# Shaping a minibinder against a DUF6950 domain-containing protein

The site on this DUF6950 domain-containing protein posed a problem of mixed chemistry. Hydrophobic side chains from a helix and neighbouring strands lay beside loops rich in arginine, so a binder had to cover a greasy surface next to charges that are costly to take out of water.

Target sequence: MTLGDYLLTLNAKRREPGVHDCVTLPADWTVALGLPDPMAAWRGTYDTEEGALEIIEQAGSLESLFAAGYASIGIEERYDEPREGDVAVLRVGEQEAGSIYTGRRWVFVGERGIGFSSVDQDCIVTVWAVGDHG

Starting minibinder, 94 residues: MKEITFDFLRQAFIYFEVDGDEEKFEEAMYVLIRLALKNGFTEEELLELLKELGVFDGYEEFKEFLEKEEKVDYDKEEYEKMLDKAYNDFLKNQ

Modelled complex:
């Protein structure tokens, strides 16, 4: 499945914790590429905002949650420029968000559906080389 | 008559975002914005959508784009064909 095909499947979805959120968005993309689920340990364990925050807090941060997840399936971090299909944790103000790189901008789960944003390079916390597998 | 909805505009934007053709993206945005305005969107409603899609940060940038776009030379027939295709694909994906 191409990234474009995946993103089009999300057009009708709205934010729903545990189903369509900043954790599941990149994880479902990873699975769409035929890779193991990086979030298998947490999938189905939460369905509220409070539940999502609890698993993030237990991991220490969203970045720590993603790091554990992608390490469990053998996906390495990327330290050079992000590539199309890569997954990242981004800093948004004092919060973190999971995202996918389109080759141009970063995908986010917004209130009316997915949206896109450019971010400053100093807002990119960690990138995983998921795009090498697309 | 085409029904121009928020979901159609988002789908059209996704097509152009992931296609990677930056030159055609700006021209397609002009066509999509004009079509939406002709089909019942207000400038305020459209700006709200475009901010969610990360296209514009605010009203002043949006108004500047509208004024600049009136001066841009583009292949109208090519973009109308692209829009017709995108709309037909949207109907299939409903």
């Amino acid at each position: 499945m191409t990234l474009g095909d995946y993103l089009l499947t999300l057009n009708a979805k709205r934010r729903e914790p545990g189903v369509h959120d900043c954790v599941t968005l990149p994880a479902d993309w990873t699975v769409a590429l035929g890779l193991p689920d990086p979030m298998a340990a947490w999938r189905g364990t939460y369905d509220t905002e409070e539940g999502a925050l609890e698993i993030i807090e237990q991991a220490g941060s969203l970045e720590s949650l993603f790091a554990a997840g992608y390490a469990s399936i053998g996906i390495e971090e990327r330290y050079d420029e992000p590539r199309e299909g890569d997954v990242a944790v981004l800093r948004v103000g004092e919060q973190e968000a999971g995202s996918i790189y389109t080759g141009r901008r970063w995908v986010f789960v917004g209130e009316r559906g997915i949206g896109f944003s450019s971010v400053d390079q100093d807002c990119i916390v960690t990138v995983w080389a998921v795009g090498d597998h697309g | 008559m085409k029904e121009i909805t928020f979901d159609f505009l988002r789908q059209a934007f996704i097509y152009f975002e992931v296609d990677g053709d930056e030159e055609k993206f700006e021209e397609a945005m002009y066509v999509l914005i004009r079509l939406a305005l002709k089909n019942g969107f207000t400038e305020e409603e459209l700006l709200e959508l475009l901010k969610e899609l990360g296209v514009f940060d605010g009203y002043e940038e949006f108004k500047e784009f509208l004024e600049k776009e009136e001066k841009v030379d583009y292949d109208k027939e090519e973009y109308e064909k692209m829009l017709d295709k995108a709309y037909n694909d949207f109907l299939k994906n409903q």

All structures and effects of mutations described here were computed, and none was measured.

In the starting model, binder helix 1 ran across the site, with Ile14 against target Leu7, Leu8, Ile114 and Phe116, while binder helix 3 approached target Arg112. Each mutant was made from the best binder so far, the incumbent, and compared with it.

## The arginine loops

N39K/E48D changed binder Asn39, which had no steady target contact, and Glu48, which formed a salt bridge with target Arg112. The predicted effect on affinity was beneficial, and both mutations were kept. Lys39 found no partner, while Asp48 made a backbone hydrogen bond with Arg112. The shorter acid may have suited that loop, although neither mutation was tested alone.

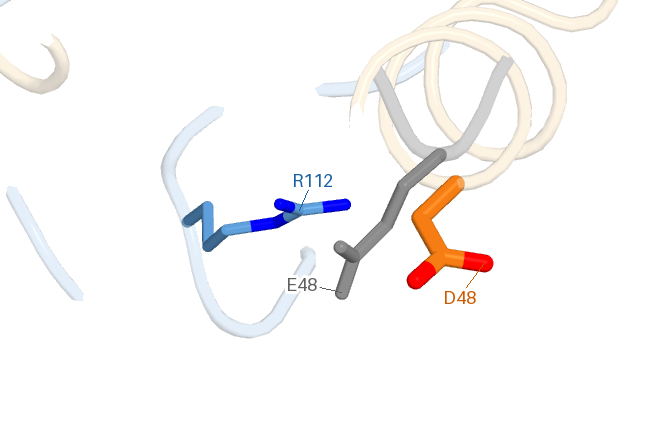
E48D beside target Arg112, with the old side chain in gray, the new one in orange and the target in blue. Dashes in these pictures mark polar contacts in a single prediction; a bond that most other predictions lack is treated as absent in the text.

E22Y/F25Y/E45F replaced binder Glu22, salt-bridged to target Arg104, along with Phe25, which rested on target Arg105, and Glu45, which grazed target Arg112. The modelled consequence was weakened binding, so the incumbent stayed. The mutant could not be placed reliably, leaving the loss of acids near arginines as only a possible cause.

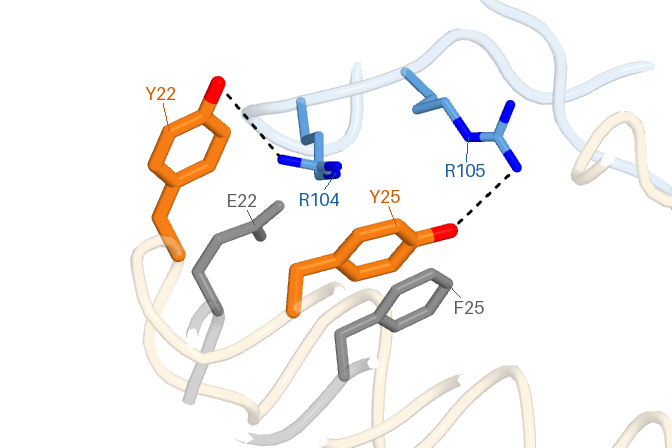
E22Y and F25Y with target Arg104 and Arg105.

G20L added a side chain to a binder loop glycine that had a backbone hydrogen bond with target Arg104. The mutant was predicted to be better able to bind and became the incumbent. Leu20 kept that bond. Binder Glu17 gained a salt bridge to Arg104 and Phe25 settled against it, although Phe16 lost its backbone bond there, and Asp48 paired with target Arg112. Leucine may have helped by restricting a flexible loop.

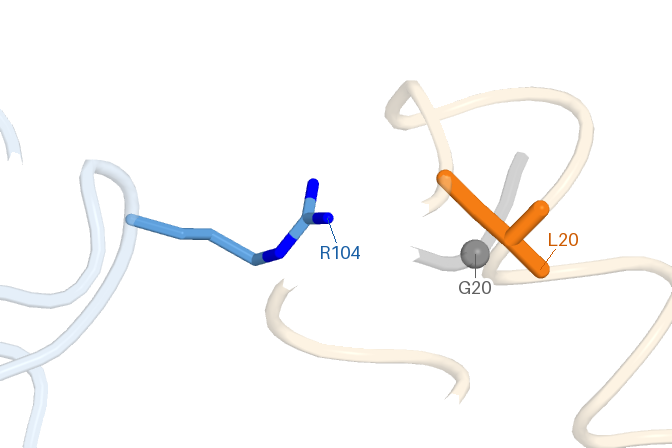
G20L next to target Arg104.

D7K/E52N removed binder acids that formed salt bridges, Asp7 with target Arg14 and Glu52 with target Arg112. They also made backbone hydrogen bonds with target Asn11 and Phe116, respectively. The expected effect on affinity was detrimental, and the pair was dropped. Both new residues only brushed the target, suggesting that charge complementarity mattered at one or both positions.

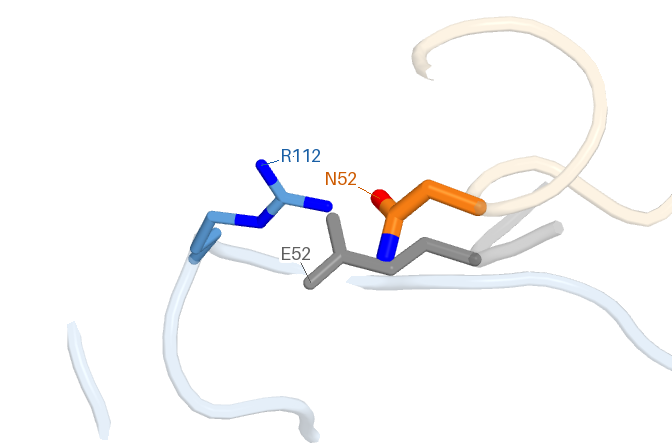
E52N near target Arg112.

## The hydrophobic centre

L53A trimmed binder Leu53, which lay against target Phe116. The computed consequence was weakened binding, and leucine stayed. Alanine scarcely reached the ring, so the likely cost was lost hydrophobic burial.

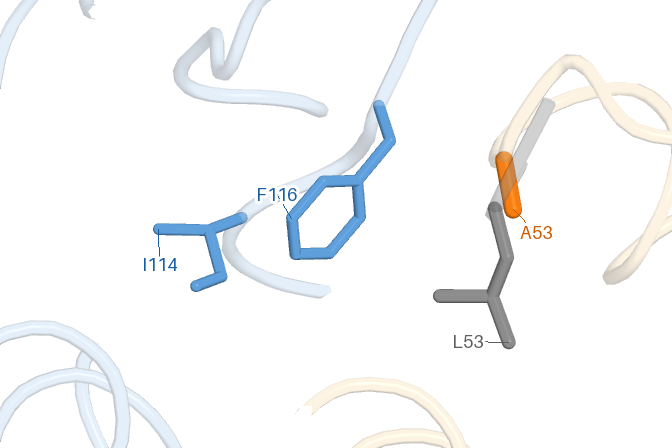
L53A with target Ile114 and Phe116.

I14L moved a methyl branch in binder Ile14, then nestled among target Leu7, Leu8 and Phe116. This mutant was predicted to be less able to bind and was set aside. Leucine kept those partners and added target Ile114, while binder Asp48 lost its salt bridge to target Arg112. The local contacts did not explain the result, though the isomer may have seated the helix differently.

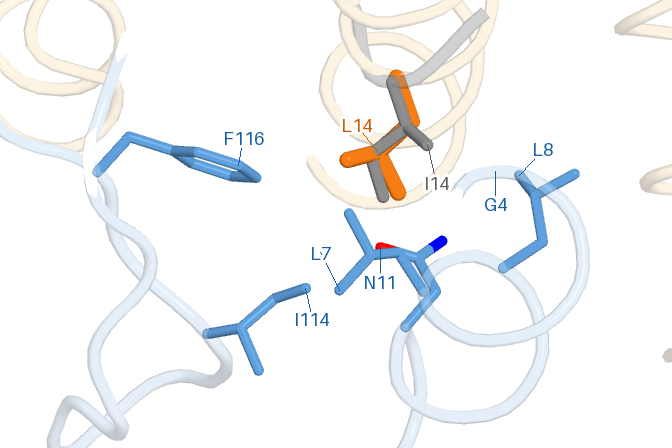
I14L among target Gly4, Leu7, Leu8, Asn11, Ile114 and Phe116.

R10Y/F13Y/L49E altered binder Arg10, hydrogen-bonded to target Asn11 and the Arg112 backbone; Phe13, against target Phe116; and Leu49, at the fringe of Arg112. The predicted effect on affinity was strongly detrimental, and none was retained. Tyr10 lay against target Leu8, Asn11 and Ile114 and bonded to the Leu7 backbone, Tyr13 stayed on Phe116, and Glu49 had no lasting contact. Binder Asp7 lost its bridge to target Arg14. Disruption of the polar network around Arg10 was one plausible cause.

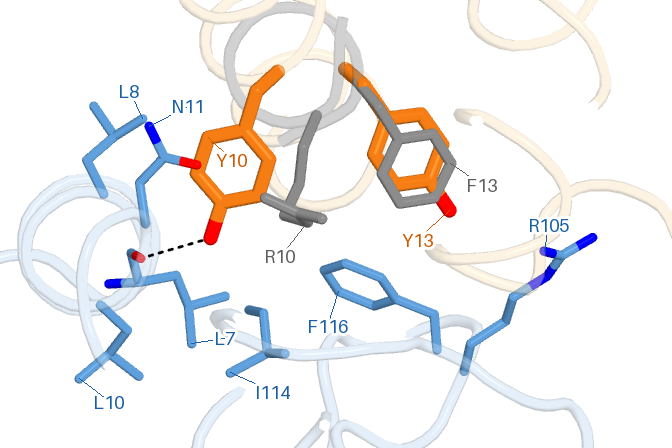
R10Y and F13Y with target residues including Leu7, Leu8, Asn11, Ile114 and Phe116.

F25L/K51Y/L53F changed binder Phe25, which leaned on target Arg104 and Arg105, together with Lys51 and Leu53, which respectively skimmed and pressed against target Phe116. The modelled consequence was greatly weakened binding, and the incumbent stood. No trustworthy arrangement emerged, so crowding of Phe116 by the new rings remained a guess.

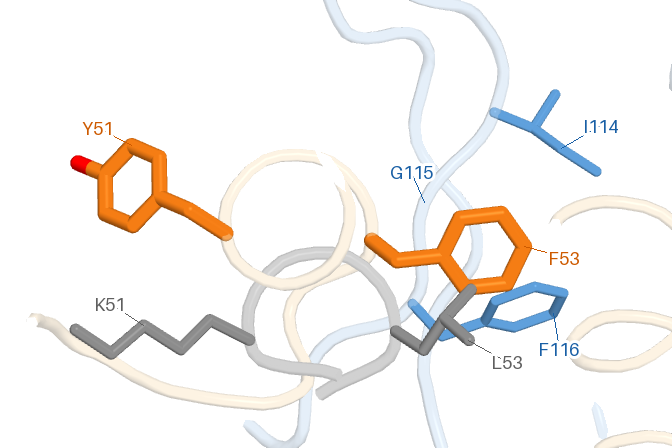
L53F and K51Y beside target Ile114, Gly115 and Phe116.

## The rim of the site

F16V/L20F involved binder Phe16, in marginal contact with target Arg104, and Leu20, bonded to that arginine through the backbone. The mutant was expected to be less able to bind and was discarded. Both local relationships survived, but binder Asp7, Phe13 and Ile14 lost their respective contacts with target Arg14, Phe116 and Leu7. New contacts with target Asn11 and Ile114 suggested that helix 1 had settled differently.

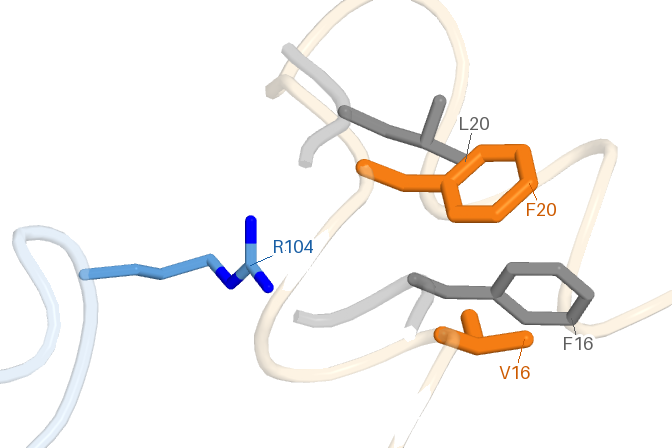
L20F and F16V around target Arg104.

V18A/D21E/L53H replaced binder Val18, which covered target Gly4; Asp21, just within reach of target Arg104; and Leu53, on target Phe116. The computed effect on affinity was detrimental, leaving the incumbent in place. Ala18 met target Leu3, Glu21 stayed peripheral, and His53 lay on target Gly115 and Phe116, bonding to the latter's backbone. Binder Glu52 lost its own backbone bond there and Asp48 lost its salt bridge, so the new interactions may have come at the expense of better ones.

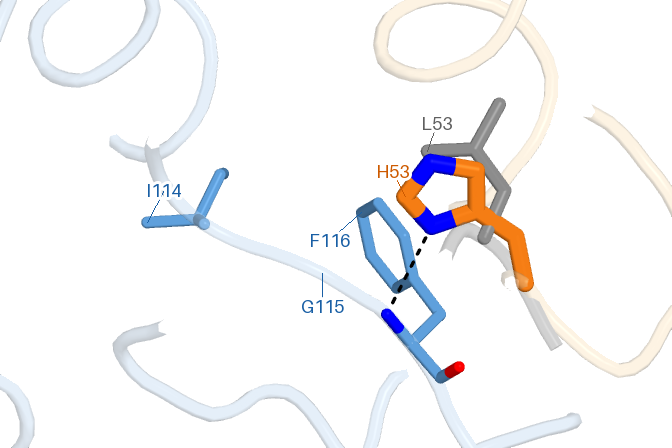
L53H with target Ile114, Gly115 and Phe116.

E52D/F90W shortened binder Glu52, which held target Arg112 and the Phe116 backbone, and enlarged Phe90, which grazed target Asn11. The predicted consequence was weakened binding, and neither was kept. Asp52 still paired with Arg112, but the backbone bond passed to binder Leu53, Trp90 made no stable contact, and binder Asp7 lost its bridge to target Arg14. Charge alone may not have sufficed at position 52, though the tryptophan could also have been responsible.

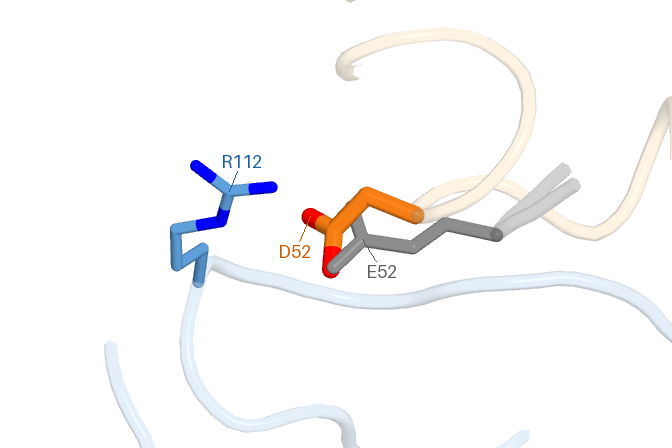
E52D beside target Arg112.

L9I/V18T/E22S changed binder Leu9, which had no persistent target contact; Val18, over target Gly4; and Glu22, salt-bridged to target Arg104. This mutant was predicted to be far better able to bind, and all three mutations were carried forward. Ile9 remained without a partner, Thr18 still covered Gly4, Ser22 hydrogen-bonded to Arg104, and binder Phe6 came against target Arg112. Small polar residues may have fitted this rim better, or Ile9 may have adjusted the binder's own packing, but their shares could not be separated.

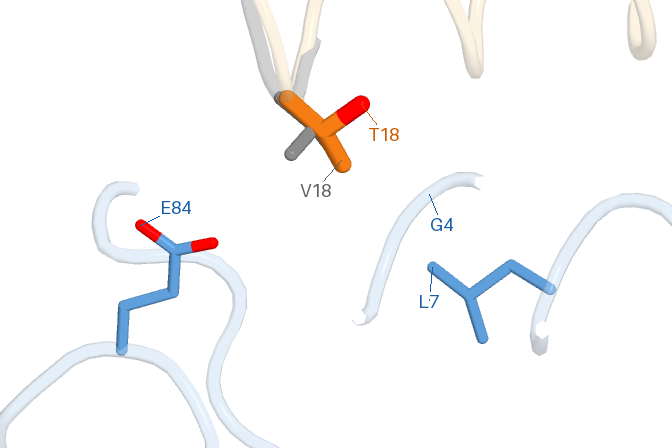
V18T with target Gly4, Leu7 and Glu84.

## Around target Phe116 and Leu8

L53Y put an aromatic ring where binder Leu53 met target Phe116. The expected effect on affinity was strongly detrimental, and leucine remained. Tyr53 still touched Phe116, but binder Phe6 left target Arg112 and binder Asp7 lost its bonds to target Asn11 and Arg14. The larger side chain probably could not fit without disturbing helix 1.

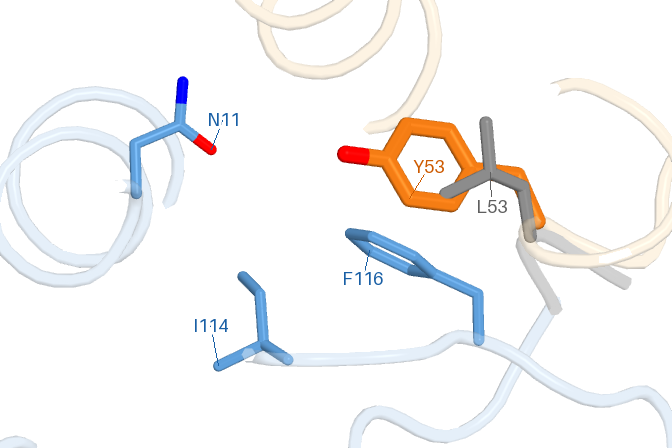
L53Y with target Asn11, Ile114 and Phe116.

S22W/L53S exchanged binder Ser22, hydrogen-bonded to target Arg104, and Leu53, on target Phe116. The computed consequence was greatly weakened binding, so both were rejected. The complex was too uncertain to read contacts from. A small residue at 53 had already fared poorly, and bulk at 22 may have added to the cost.

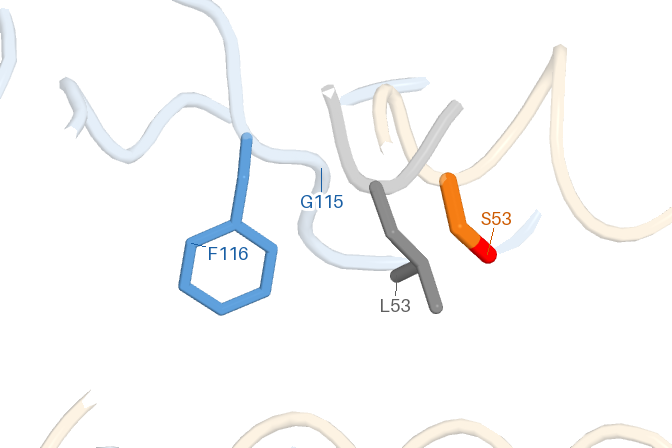
L53S near target Gly115 and Phe116.

Y15I replaced binder Tyr15, which had no consistent contact with the target. The mutant was modelled as better able to bind and became the incumbent. Ile15 now lay against target Leu8, probably extending the hydrophobic face of helix 1 where tyrosine had not engaged.

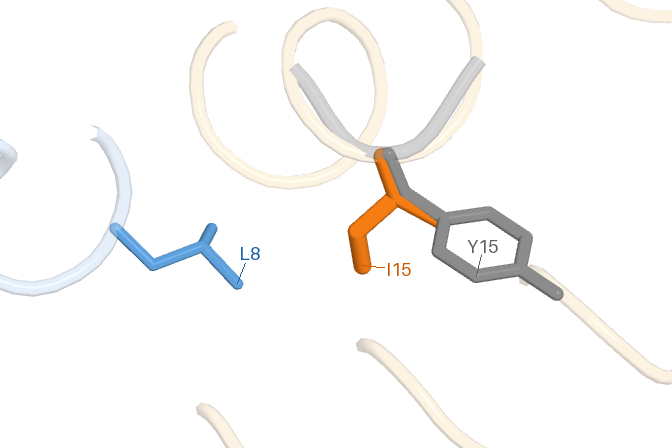
Y15I beside target Leu8.

## The polar contacts on either flank

E17G removed the side chain of binder Glu17, which hydrogen-bonded to target Thr102 and formed salt bridges with target Arg104 and Arg105. The predicted effect on affinity was strongly detrimental, and glutamate stayed. The binder shifted, Gly17 made only a backbone bond with Arg105, and even distant binder Phe6, Asp7 and Arg10 lost contacts. The carboxylate had probably fixed the binder's position, and glycine may also have loosened the helix.

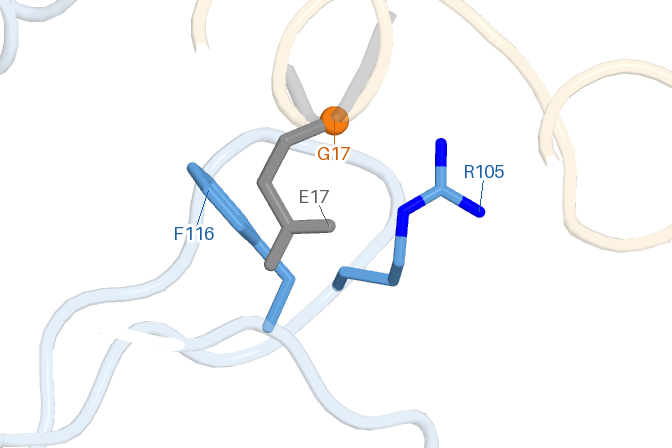
E17G with target Arg105 and Phe116, the old binder laid onto the new pose.

L20R/E52D/L53M changed binder Leu20, backbone-bonded to target Arg104; Glu52, linked to target Arg112 and Phe116; and Leu53, also on Phe116. The modelled consequence was greatly weakened binding, and the incumbent held. Arg20 paired with target Glu84, binder Glu17 lost its bridge to Arg104, and Asp52 and Met53 made only glancing contacts. The new ion pair apparently could not repay the losses in both regions.

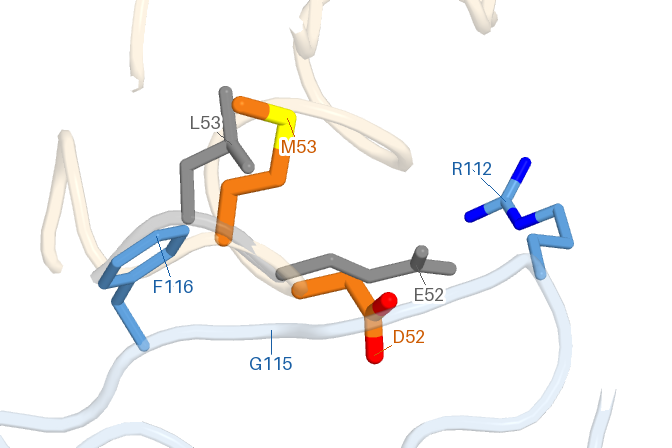
E52D and L53M with target Arg112, Gly115 and Phe116.

D7N/R10K/N88E altered binder Asp7, paired with target Arg14; Arg10, bonded to target Asn11 and the Arg112 backbone; and Asn88, which had no regular partner. The mutant was expected to be less able to bind and was not adopted. Asn7 kept a backbone bond with Asn11 but lost the salt bridge, Lys10 traded arginine's hydrogen bonds for the target Ile114 backbone, and Glu88 remained unengaged. An amide lacks the acid's charge and lysine lacks the broad guanidinium group, and either difference may have mattered.

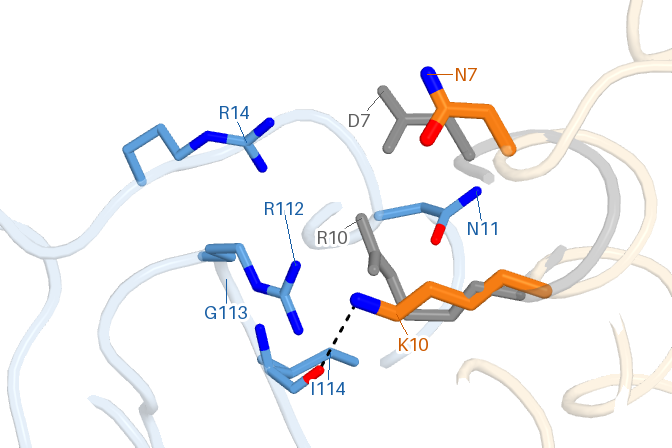
R10K and D7N with target Asn11, Arg14, Arg112, Gly113 and Ile114.

## The whole interface

The best design was the incumbent established by Y15I. It carried L9I/Y15I/V18T/G20L/E22S/N39K/E48D and was predicted to bind far better than the start, through a confidently modelled interface.

Final sequence: MKEITFDFIRQAFIIFETDLDSEKFEEAMYVLIRLALKKGFTEEELLDLLKELGVFDGYEEFKEFLEKEEKVDYDKEEYEKMLDKAYNDFLKNQ

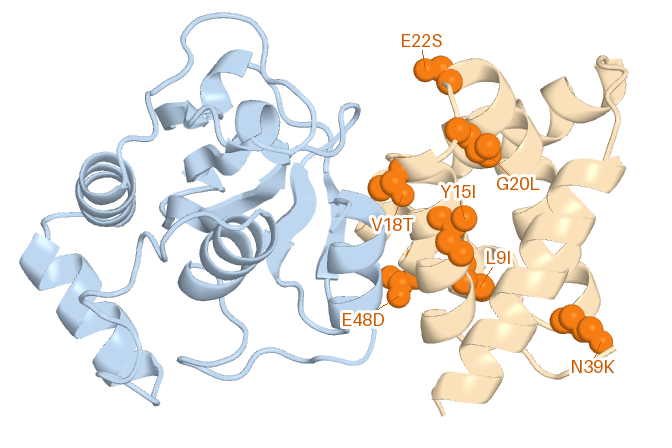
The final complex, with the target in pale blue, the binder in pale orange and side chains that differ from the start as orange spheres.

The predictions favored a closely fitted hydrophobic centre, with binder Ile14 and Ile15 on the target helix and binder Phe13 and Leu53 on target Phe116. Shape mattered: leucine did not substitute for Ile14, and every mutant that replaced Leu53 fared worse, including those with alanine or tyrosine alone.

Around that centre, they favored acids facing the target's arginines. The clearest case was binder Glu17 at target Arg104 and Arg105. Combined mutations also supported binder Asp7 at target Arg14, binder Asp48 and Glu52 at target Arg112, and binder Arg10 as a hydrogen-bond donor to target Asn11. At the binder's rim, leucine was preferred to glycine at 20, and small polar residues at 18 and 22 accompanied a large gain. The changes to avoid, by these predictions, were stripping the acids at 7, 17 or 52 and introducing aromatic bulk at 53, and less certainly at 10, 20 or 22.